# Fitting an antibody to a DUF1330 protein

How does an antibody bind a surface where acidic, basic and nonpolar side chains lie close together? Charged groups need partners to replace the water they lose, while nonpolar patches need a close fit without crowding. A largely helical site on a DUF1330 domain-containing protein from Alphaproteobacteria poses this problem for an antibody Fv. Every structure and binding outcome here is computed, and none is measured.

Target: MPKGYIIGHLNIQNMEAFRVGYASKVGDLVSEVGGKFLVRGGNVAYREGDKADLDVVAEFPDIGTAEAFLASDSYKAIEPARKENTTGLFKLVEGV

Starting design: VH: EVQLVESGGGLIQPGGSLRLSCVVSGFTISGNIMSWIRQAPGKGLEWVSVIYPSGSTYYADSVKGRFTISRDSSQNTLYLQMNSLRAEDTAVYYCARRLDGTAAWGQGTLVTVSS VL: DIQMTQSPSPLSASVGDRVTITCQASQDIFIILNWYQQKPGKAPKLLIHDASKLQAGVPSRFSGSGSGTDFTFTISSLQPEDIATYYCQQYFSDPKTFGGGTKVEIK

A model of the two together, with the target as the first chain:
């Protein structure tokens, strides 16, 4: 089965609200459903185009699991802290 | 008041089995991430296993296949079933809630694996 | 797995000294790091979460800083009751690994 990927390139407007409300909590939620972060704020070694404050890649067993994760009550509880305090790209993409 | 109390430790021979219990109060075990952590005498802390509210479990490579984490929500109790015990499993075993900024720990229970 | 490397270990200092302990993660963990104090025969006590946030009731002489891979724990003026082993612990991903510990002794 192709994996599911959440890919984010975020600019953070309120770092404290984002850290407390989202960043500190999302790791456990991803782990709970069998996902893992492959990239989470790593150093950018090369860049073309627009800069982002935070780059993330979270891998899930399949795209259905990732869809269910984003729709879950647990994720929805922390989602406002991401949406209200960041801008940028946030997408769910199926792997090869 | 949050409280975690481990029990079930003792002296066991290599190859033996033992089940640890952790009775919690002040919170609902099923709604929390629960972990076992161990500390060999004179050594540092080692993460052993976790169970999530969903029932998903993860294990350290050193115990995978031999240890099983579980819970009983009606008794508000966390368990660690330890099989095929080895000398290197000798440690004080702690149960802990969450291991984030809301972490709470029990007092620990000693498991000694010796012939 | 994320390896957490603490230094120094051990550490001797006098009452009143500034004590600094460092913790290095093998990959970027943002600020998702705890500091614990453990006295002999006792369970670890959480002092600091999210790298820099003091737990309620923790004396202000304790502080933490850092993000990414490099973190620092500081006791601004060492007191006799601060003799303990200190651990960093990441909760970025499972397994939620600990540093090797730093035993602080009075000299």
């Amino acid at each position: 089965m192709p994996k599911g990927y959440i890919i984010g390139h975020l600019n953070i407007q309120n770092m404290e609200a984002f850290r407390v409300g989202y960043a500190s909590k999302v790791g456990d939620l991803v782990s709970e459903v069998g996902g893992k972060f492959l990239v989470r704020g790593g150093n950018v070694a090369y860049r073309e185009g627009d800069k982002a404050d935070l780059d993330v890649v979270a891998e899930f067993p399949d795209i259905g699991t990732a869809e269910a994760f984003l729709a879950s009550d647990s994720y929805k509880a922390i989602e406002p802290a991401r949406k209200e305090n960041t801008t940028g790209l946030f997408k769910l993409v199926e792997g090869v | 008041e949050v409280q975690l109390v481990e029990s079930g430790g003792g002296l066991i021979q290599p190859g033996g089995s033992l089940r640890l219990s952790c009775v919690v109060s002040g919170f609902t075990i099923s709604g929390n991430i629960m972990s076992w952590i161990r500390q060999a005498p004179g050594k540092g802390l080692e993460w052993v296993s976790v169970i999530y509210p969903s029932g998903s479990t993860y294990y350290a490579d050193s115990v995978k296949g031999r240890f099983t984490i579980s819970r009983d929500s009606s008794q508000n109790t966390l368990y660690l079933q330890m099989n095929s015990l080895r000398a290197e499993d000798t440690a004080v075993y702690y149960c802990a809630r969450r291991l984030d900024g809301t972490a709470a720990w029990g007092q620990g229970t000693l498991v000694t694996v010796s012939s | 797995d994320i390896q957490m490397t603490q230094s120094p270990s051990p550490l001797s200092a006098s009452v009143g000294d500034r004590v600094t302990i460092t913790c290095q993660a093998s990959q970027d963990i943002f600020i998702i790091l705890n500091w614990y104090q453990q006295k002999p025969g006792k369970a670890p006590k959480l002092l600091i979460h999210d790298a820099s946030k003091l737990q309620a009731g923790v004396p202000s002489r304790f502080s933490g800083s850092g993000s990414g891979t490099d973190f620092t724990f500081t006791i601004s003026s060492l007191q006799p009751e601060d003799i303990a082993t200190y651990y960093c612990q990441q909760y970025f991903s499972d397994p939620k690994t600990f540093g090797g510990g730093t035993k602080v002794e009075i000299k």

Numbering is sequential along each chain. Binder residues are marked VH or VL, and unmarked residues belong to the target. Each mutant is made from, and compared with, the best design so far.

## 1. VH S54D and VL F92P

How do VH S54D and VL F92P affect the favourability of binding?

Predicted favourability falls sharply, so the starting design stays. VH Ser54 and VL Phe92 use their backbones to hydrogen-bond to target Glu32 and Arg40, respectively. The mutant cannot be placed reliably, but aspartate may repel Glu32, and proline lacks both an aromatic ring and a backbone NH.

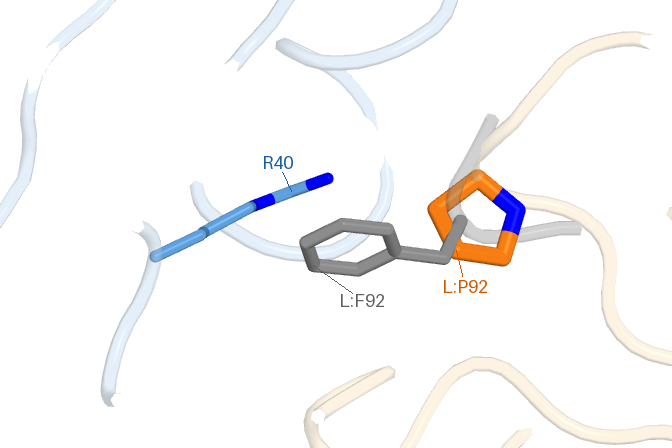
VL F92P is laid onto the earlier pose beside Arg40, with the old side chain gray, the new one orange and the target blue. Only one of the repeated predictions is pictured each time, with dashes for its possible hydrogen bonds; the text counts only contacts that most of the models share.

## 2. VL F30L and VL I31G

In which direction do VL F30L and VL I31G push binding?

Steeply upward in the prediction, and both carry forward. In CDR-L1, VL Phe30 rests against target Arg19 and Ala23, whereas leucine reaches Leu54 and bonds to Arg19 through its backbone. VL Gly31 gives up most contact with Arg19, but VL Ile32 gains Arg19 and Ala23, and VL Gln27 bonds to the Arg40 backbone. Less bulk may let the loop settle closer.

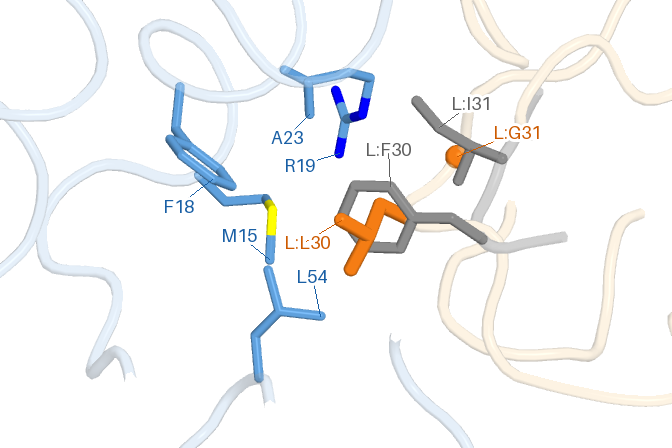
VL F30L and VL I31G appear with target Arg19, Ala23 and Leu54.

## 3. VH S56N and VL I32V

If only improved binders are worth making, does VH S56N with VL I32V qualify?

It does: predicted binding rises, and both mutations are kept. In CDR-H2, VH Asn56 preserves serine's bond to the target Glu32 backbone but loses its packing. VL Val32 holds Ala23 and Ser24 while releasing Arg19, and VL Leu30 gains Met15, suggesting a better seat for CDR-L1.

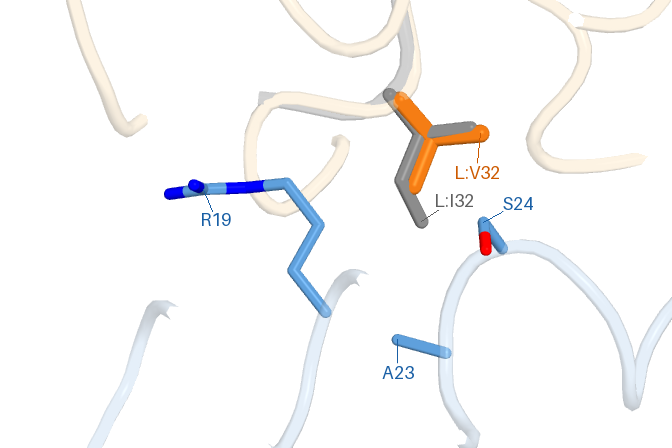
VL I32V is shown beside target Arg19, Ala23 and Ser24.

## 4. VL V32I and VL K96R

What do VL V32I and VL K96R mean for target engagement?

Weaker engagement is predicted, and neither is kept. VL Ile32 regains target Arg19, while VL Arg96 in CDR-L3 preserves lysine's salt bridge to Asp28. New polar contacts also appear elsewhere, so the contacts do not readily explain the decline.

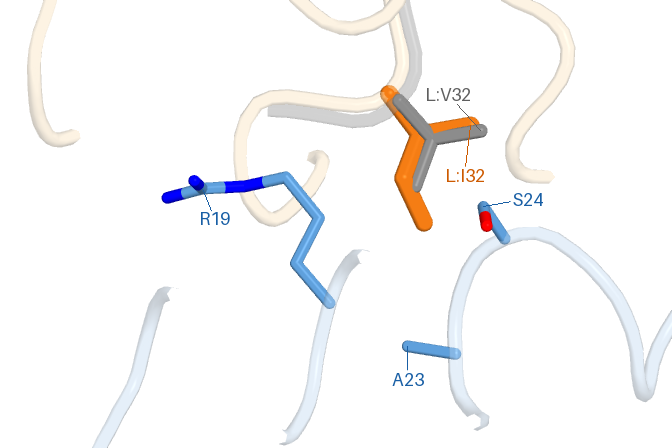
VL V32I is drawn with target Arg19, Ala23 and Ser24.

## 5. VH Y52F and VL V32A

True or false: the mutant with VH Y52F and VL V32A binds less tightly than the best design so far.

True, by a wide predicted margin, and it is discarded. VH Phe52 packs like the tyrosine but lacks the hydroxyl that bonds to target Asp28. VL Ala32 loses valine's contacts with Ala23 and Ser24. Either loss could be responsible.

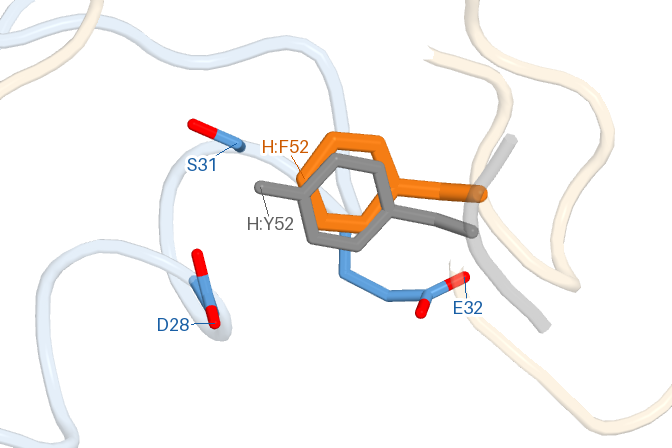
VH Y52F appears beside target Asp28, Ser31 and Glu32.

## 6. VL L30I and VL D50R

How does binding respond to VL L30I and VL D50R?

It is computed to be far less favourable, and both are dropped. VL Leu30 normally meets target Met15, Arg19 and Leu54, and VL Asp50 in CDR-L2 lies against Arg19. The mutant's pose is uncertain, but arginine could repel Arg19, and isoleucine's branching could disturb CDR-L1.

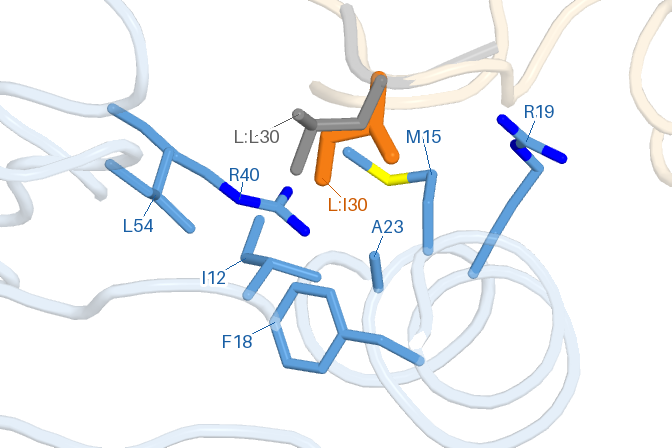
VL L30I is overlaid on the earlier pose among target Met15, Arg19 and Leu54.

## 7. VH Y52I, VL L30G and VL K53V

Which way do VH Y52I, VL L30G and VL K53V move binding?

Far downward in the model, so none survives. No dependable arrangement emerges. The mutations remove the hydroxyl serving target Asp28, the leucine against Met15 and Leu54, and the charge paired with Glu16, and their costs cannot be separated.

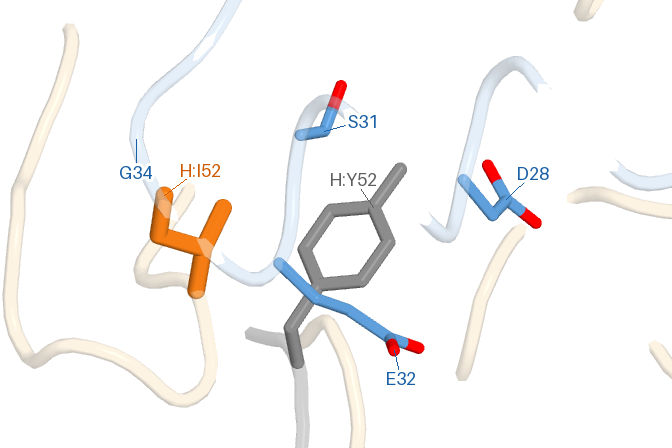
VH Y52I is shown with target Asp28, Ser31 and Glu32.

## 8. VH I33Y, VL K53I and VL D94N

Do VH I33Y, VL K53I and VL D94N together pass a screen for improved binding?

They pass, with stronger predicted binding, and all carry forward. In CDR-H1, VH Tyr33 adds a hydrogen bond to the existing packing against target Asp28. In CDR-L3, VL Asn94 keeps the bond to Ser31 while removing a negative charge near Asp28. These changes plausibly outweigh losing the salt bridge from VL Lys53 to Glu16.

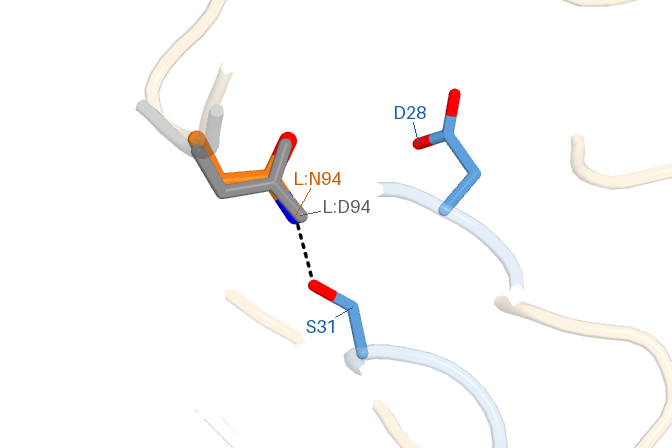
VL D94N is drawn beside target Asp28 and Ser31.

## 9. VH S54N and VL L30Y

What should happen to engagement with VH S54N and VL L30Y?

Little change is expected, and neither is adopted. VH Asn54 adds a bond to target Glu32. VL Tyr30 keeps leucine's contacts and also reaches Ile12, Met15, Gly41 and Asp53 on the target. More contact need not improve binding, perhaps because burying polar groups has a cost.

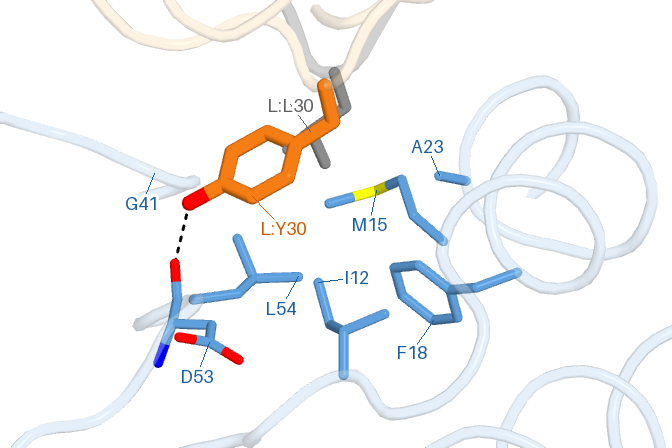
VL L30Y appears among target Ile12, Met15, Gly41, Asp53 and Leu54.

## 10. VL G31A and VL F92L

True or false: VL G31A with VL F92L loosens binding.

True: modelled binding is much weaker, and the pair is dropped. VL Leu92 retains phenylalanine's contacts with target Arg40. VL Ala31 finds no lasting partner, and neighbouring VL Leu30 loses its backbone bond to Arg19. The loop may need glycine's flexibility, although the lost aromatic ring could also matter.

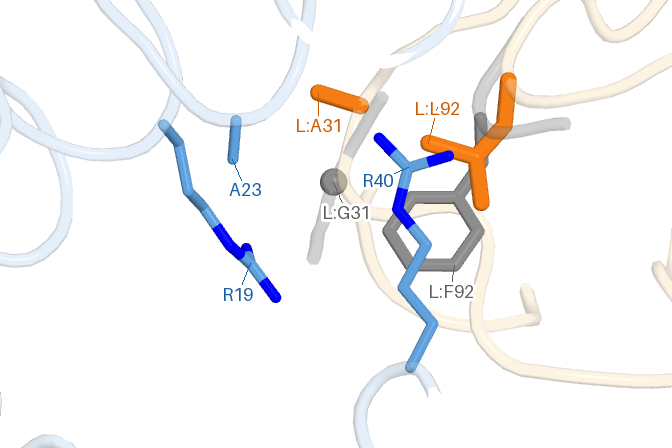
VL F92L and VL G31A are shown with target Arg19, Ala23 and Arg40.

## 11. VH P53S and VH S54R

How is the favourability of binding affected by VH P53S and VH S54R?

It is predicted to stay about level, so the design is unchanged. VH Ser53 replaces proline's packing against target Glu32 with a hydrogen bond, and VH Arg54 reaches Val33. However, bonds from VH Tyr33 to Asp28 and from VH Asn56 to Glu32 disappear, so gains and losses may cancel.

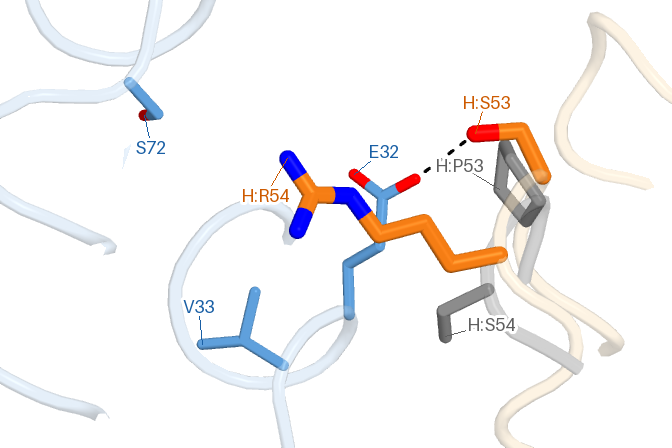
VH S54R and VH P53S appear with target Glu32, Val33 and Ser72.

## 12. VH Y33H and VH S54N

Where do VH Y33H and VH S54N push binding?

Essentially nowhere in the prediction, and neither is kept. Like tyrosine, VH His33 touches and hydrogen-bonds to target Asp28, suggesting that either polar ring can serve. VH Asn54 again adds a bond to Glu32, while VL Gln27 loses its bond to Arg40.

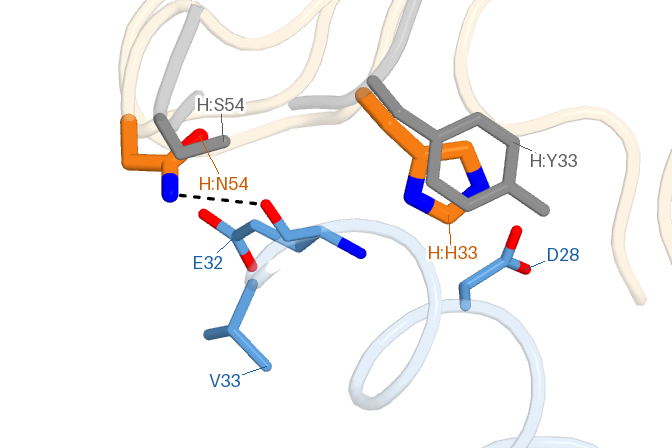
VH S54N and VH Y33H are drawn with target Asp28, Glu32 and Val33.

## 13. VH Y52F, VL L30F and VL D50R

Would a budget reserved for improvements cover the mutant with VH Y52F, VL L30F and VL D50R?

It would not, as predicted binding drops steeply. The mutant has no trustworthy pose, so explanations are tentative. It again removes the hydroxyl bonded to target Asp28 and introduces a positive charge by Arg19, besides enlarging the side chain against Leu54.

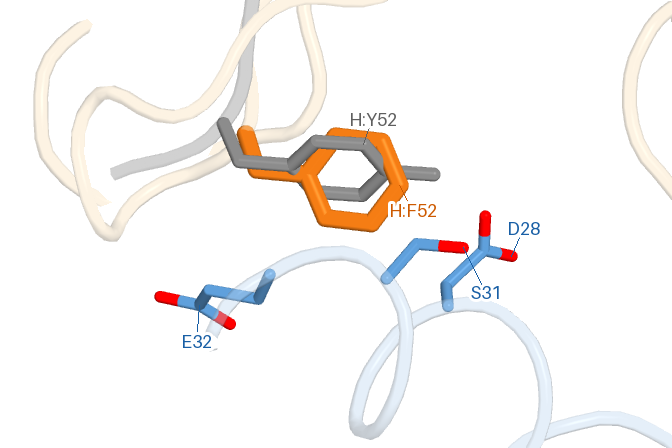
VH Y52F is superimposed on the earlier pose near target Asp28, Ser31 and Glu32.

## 14. VH N56R and VL G31W

What consequence do VH N56R and VL G31W have for engagement?

Much weaker engagement is expected, and both are discarded. VH Arg56 keeps the bond to target Glu32 and adds packing. VL Trp31 contacts Met15, Arg19 and Ala23, but its loop neighbours lose bonds to Arg19 and Arg40 and packing against Ala23. The bulky ring probably displaces CDR-L1.

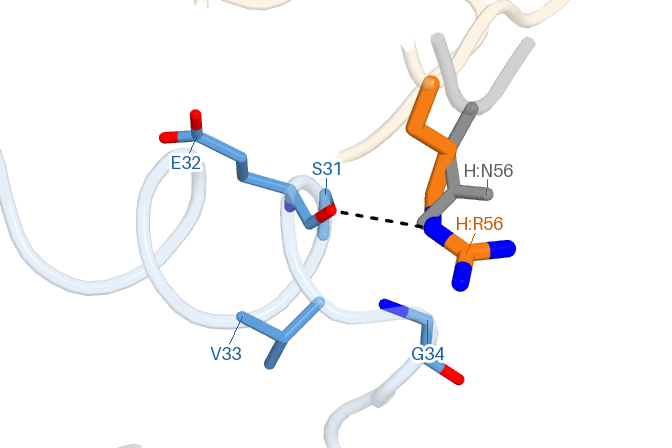
VH N56R is shown beside target Glu32, Val33 and Gly34.

## 15. VH P53R and VL S93L

True or false: VH P53R with VL S93L binds less tightly than the best design so far.

False: it is predicted to bind more tightly, and both mutations carry forward. Where proline only rests against target Glu32, VH Arg53 adds a salt bridge and a bond from its backbone. VL Leu93 replaces a largely idle serine and lies against Phe37 and Arg40. Both may contribute. Meanwhile, VH Tyr33 switches its hydrogen bond from Asp28 to Glu32.

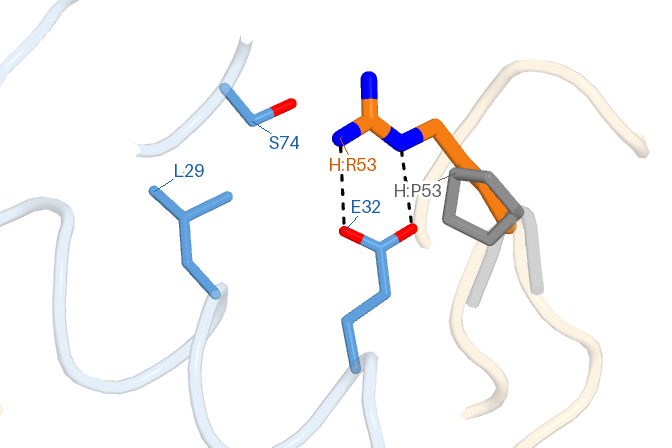
VH P53R appears with target Leu29, Glu32 and Ser74.

## 16. VL S52L and VL F92Y

What do VL S52L and VL F92Y do to the favourability of binding?

Very little, by prediction, and neither is retained. VL position 52 only grazes the target with either side chain. VL Tyr92 keeps phenylalanine's hold on target Arg40 and adds a bond to its backbone, perhaps offset by VL Leu30 losing Met15.

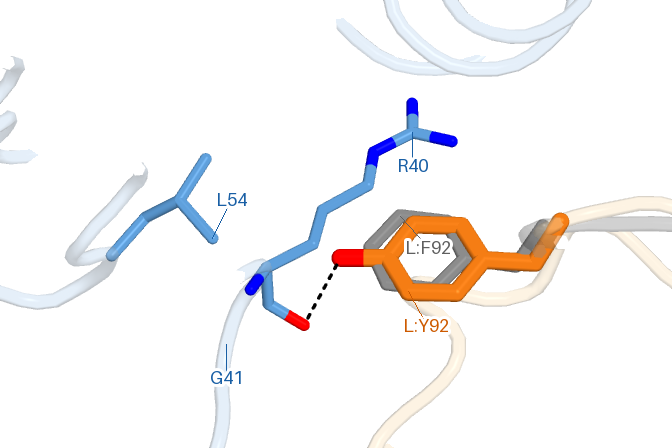
VL F92Y is drawn near target Arg40, Gly41 and Leu54.

## 17. VH S54R, VL Q27N and VL G31R

In which direction do VH S54R, VL Q27N and VL G31R shift binding?

Sharply downward in the model, and all are dropped. VL Arg31 brings a like charge close to target Arg19, and the shorter VL Asn27 loses the bond to Arg40. CDR-H2 also loses bonds to Glu32. VH S54R is tolerated in mutant 11, but here it adjoins VH Arg53, so it may share the blame.

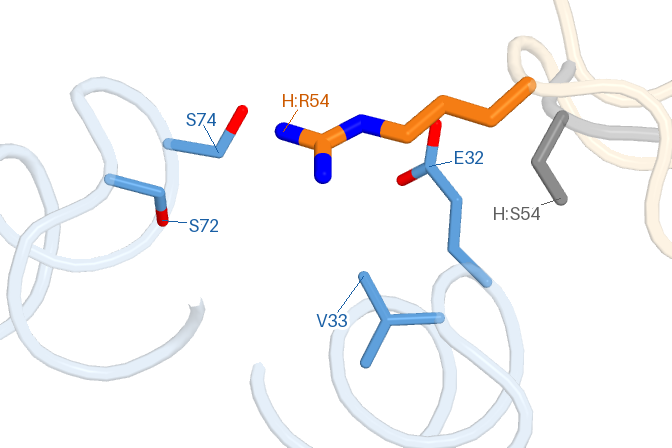
VH S54R is shown with target Glu32, Val33, Ser72 and Ser74.

## 18. VL D28F and VL Y91F

Does VL D28F with VL Y91F qualify as an improvement?

It does not, as computed binding is roughly flat. VL Asp28 only skims target Gly41, and phenylalanine brushes more of the surface without settling against it. VL Phe91 meets Ser24 as tyrosine does, suggesting that this hydroxyl is dispensable.

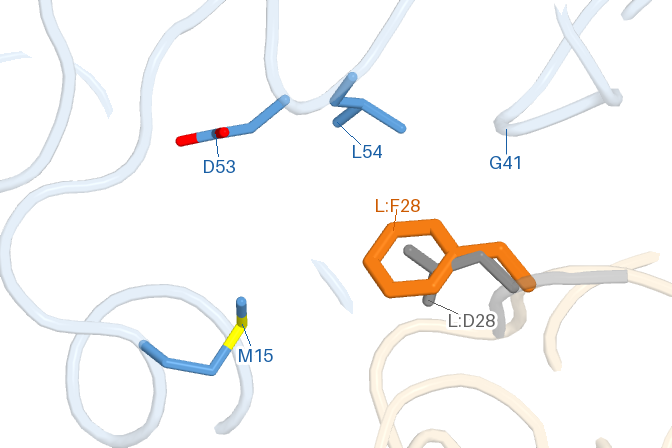
VL D28F appears near target Met15, Gly41, Asp53 and Leu54.

## What the target asks of a binder

Mutant 15 is the best overall, with far stronger predicted binding than the start. It carries I33Y, P53R and S56N in VH, and F30L, I31G, I32V, K53I, S93L and D94N in VL.

Final design: VH: EVQLVESGGGLIQPGGSLRLSCVVSGFTISGNYMSWIRQAPGKGLEWVSVIYRSGNTYYADSVKGRFTISRDSSQNTLYLQMNSLRAEDTAVYYCARRLDGTAAWGQGTLVTVSS VL: DIQMTQSPSPLSASVGDRVTITCQASQDILGVLNWYQQKPGKAPKLLIHDASILQAGVPSRFSGSGSGTDFTFTISSLQPEDIATYYCQQYFLNPKTFGGGTKVEIK

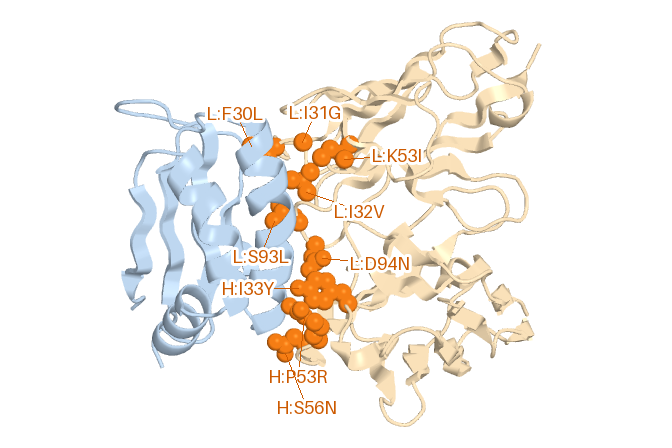
The final complex shows the target in pale blue and the binder in pale orange, with side chains that differ from the start as orange spheres.

Because the mutations come in groups, individual preferences remain inferences. Around target Asp28, Ser31 and Glu32, the predictions favour hydrogen-bond donors and positive charges. VH Tyr33, VH Tyr52, VH Ser54, VH Asn56 and VL Asn94 supply hydrogen bonds. VH Arg53 pairs with Glu32, while VH Arg98 and VL Lys96 pair with Asp28.

Along target Met15 to Ser24, they favour a compact CDR-L1 with VL Leu30 (or tyrosine), VL Gly31 and VL Val32, supported by VL Asp50 beside Arg19. Around Phe37 and Arg40, they favour the reach of VL Gln27, an aromatic ring at VL 92 and nonpolar VL Leu93.

The predictions argue against replacing VH Tyr52, adding any side chain at VL 31, and placing arginine beside target Arg19 or aspartate beside the target's acidic pair.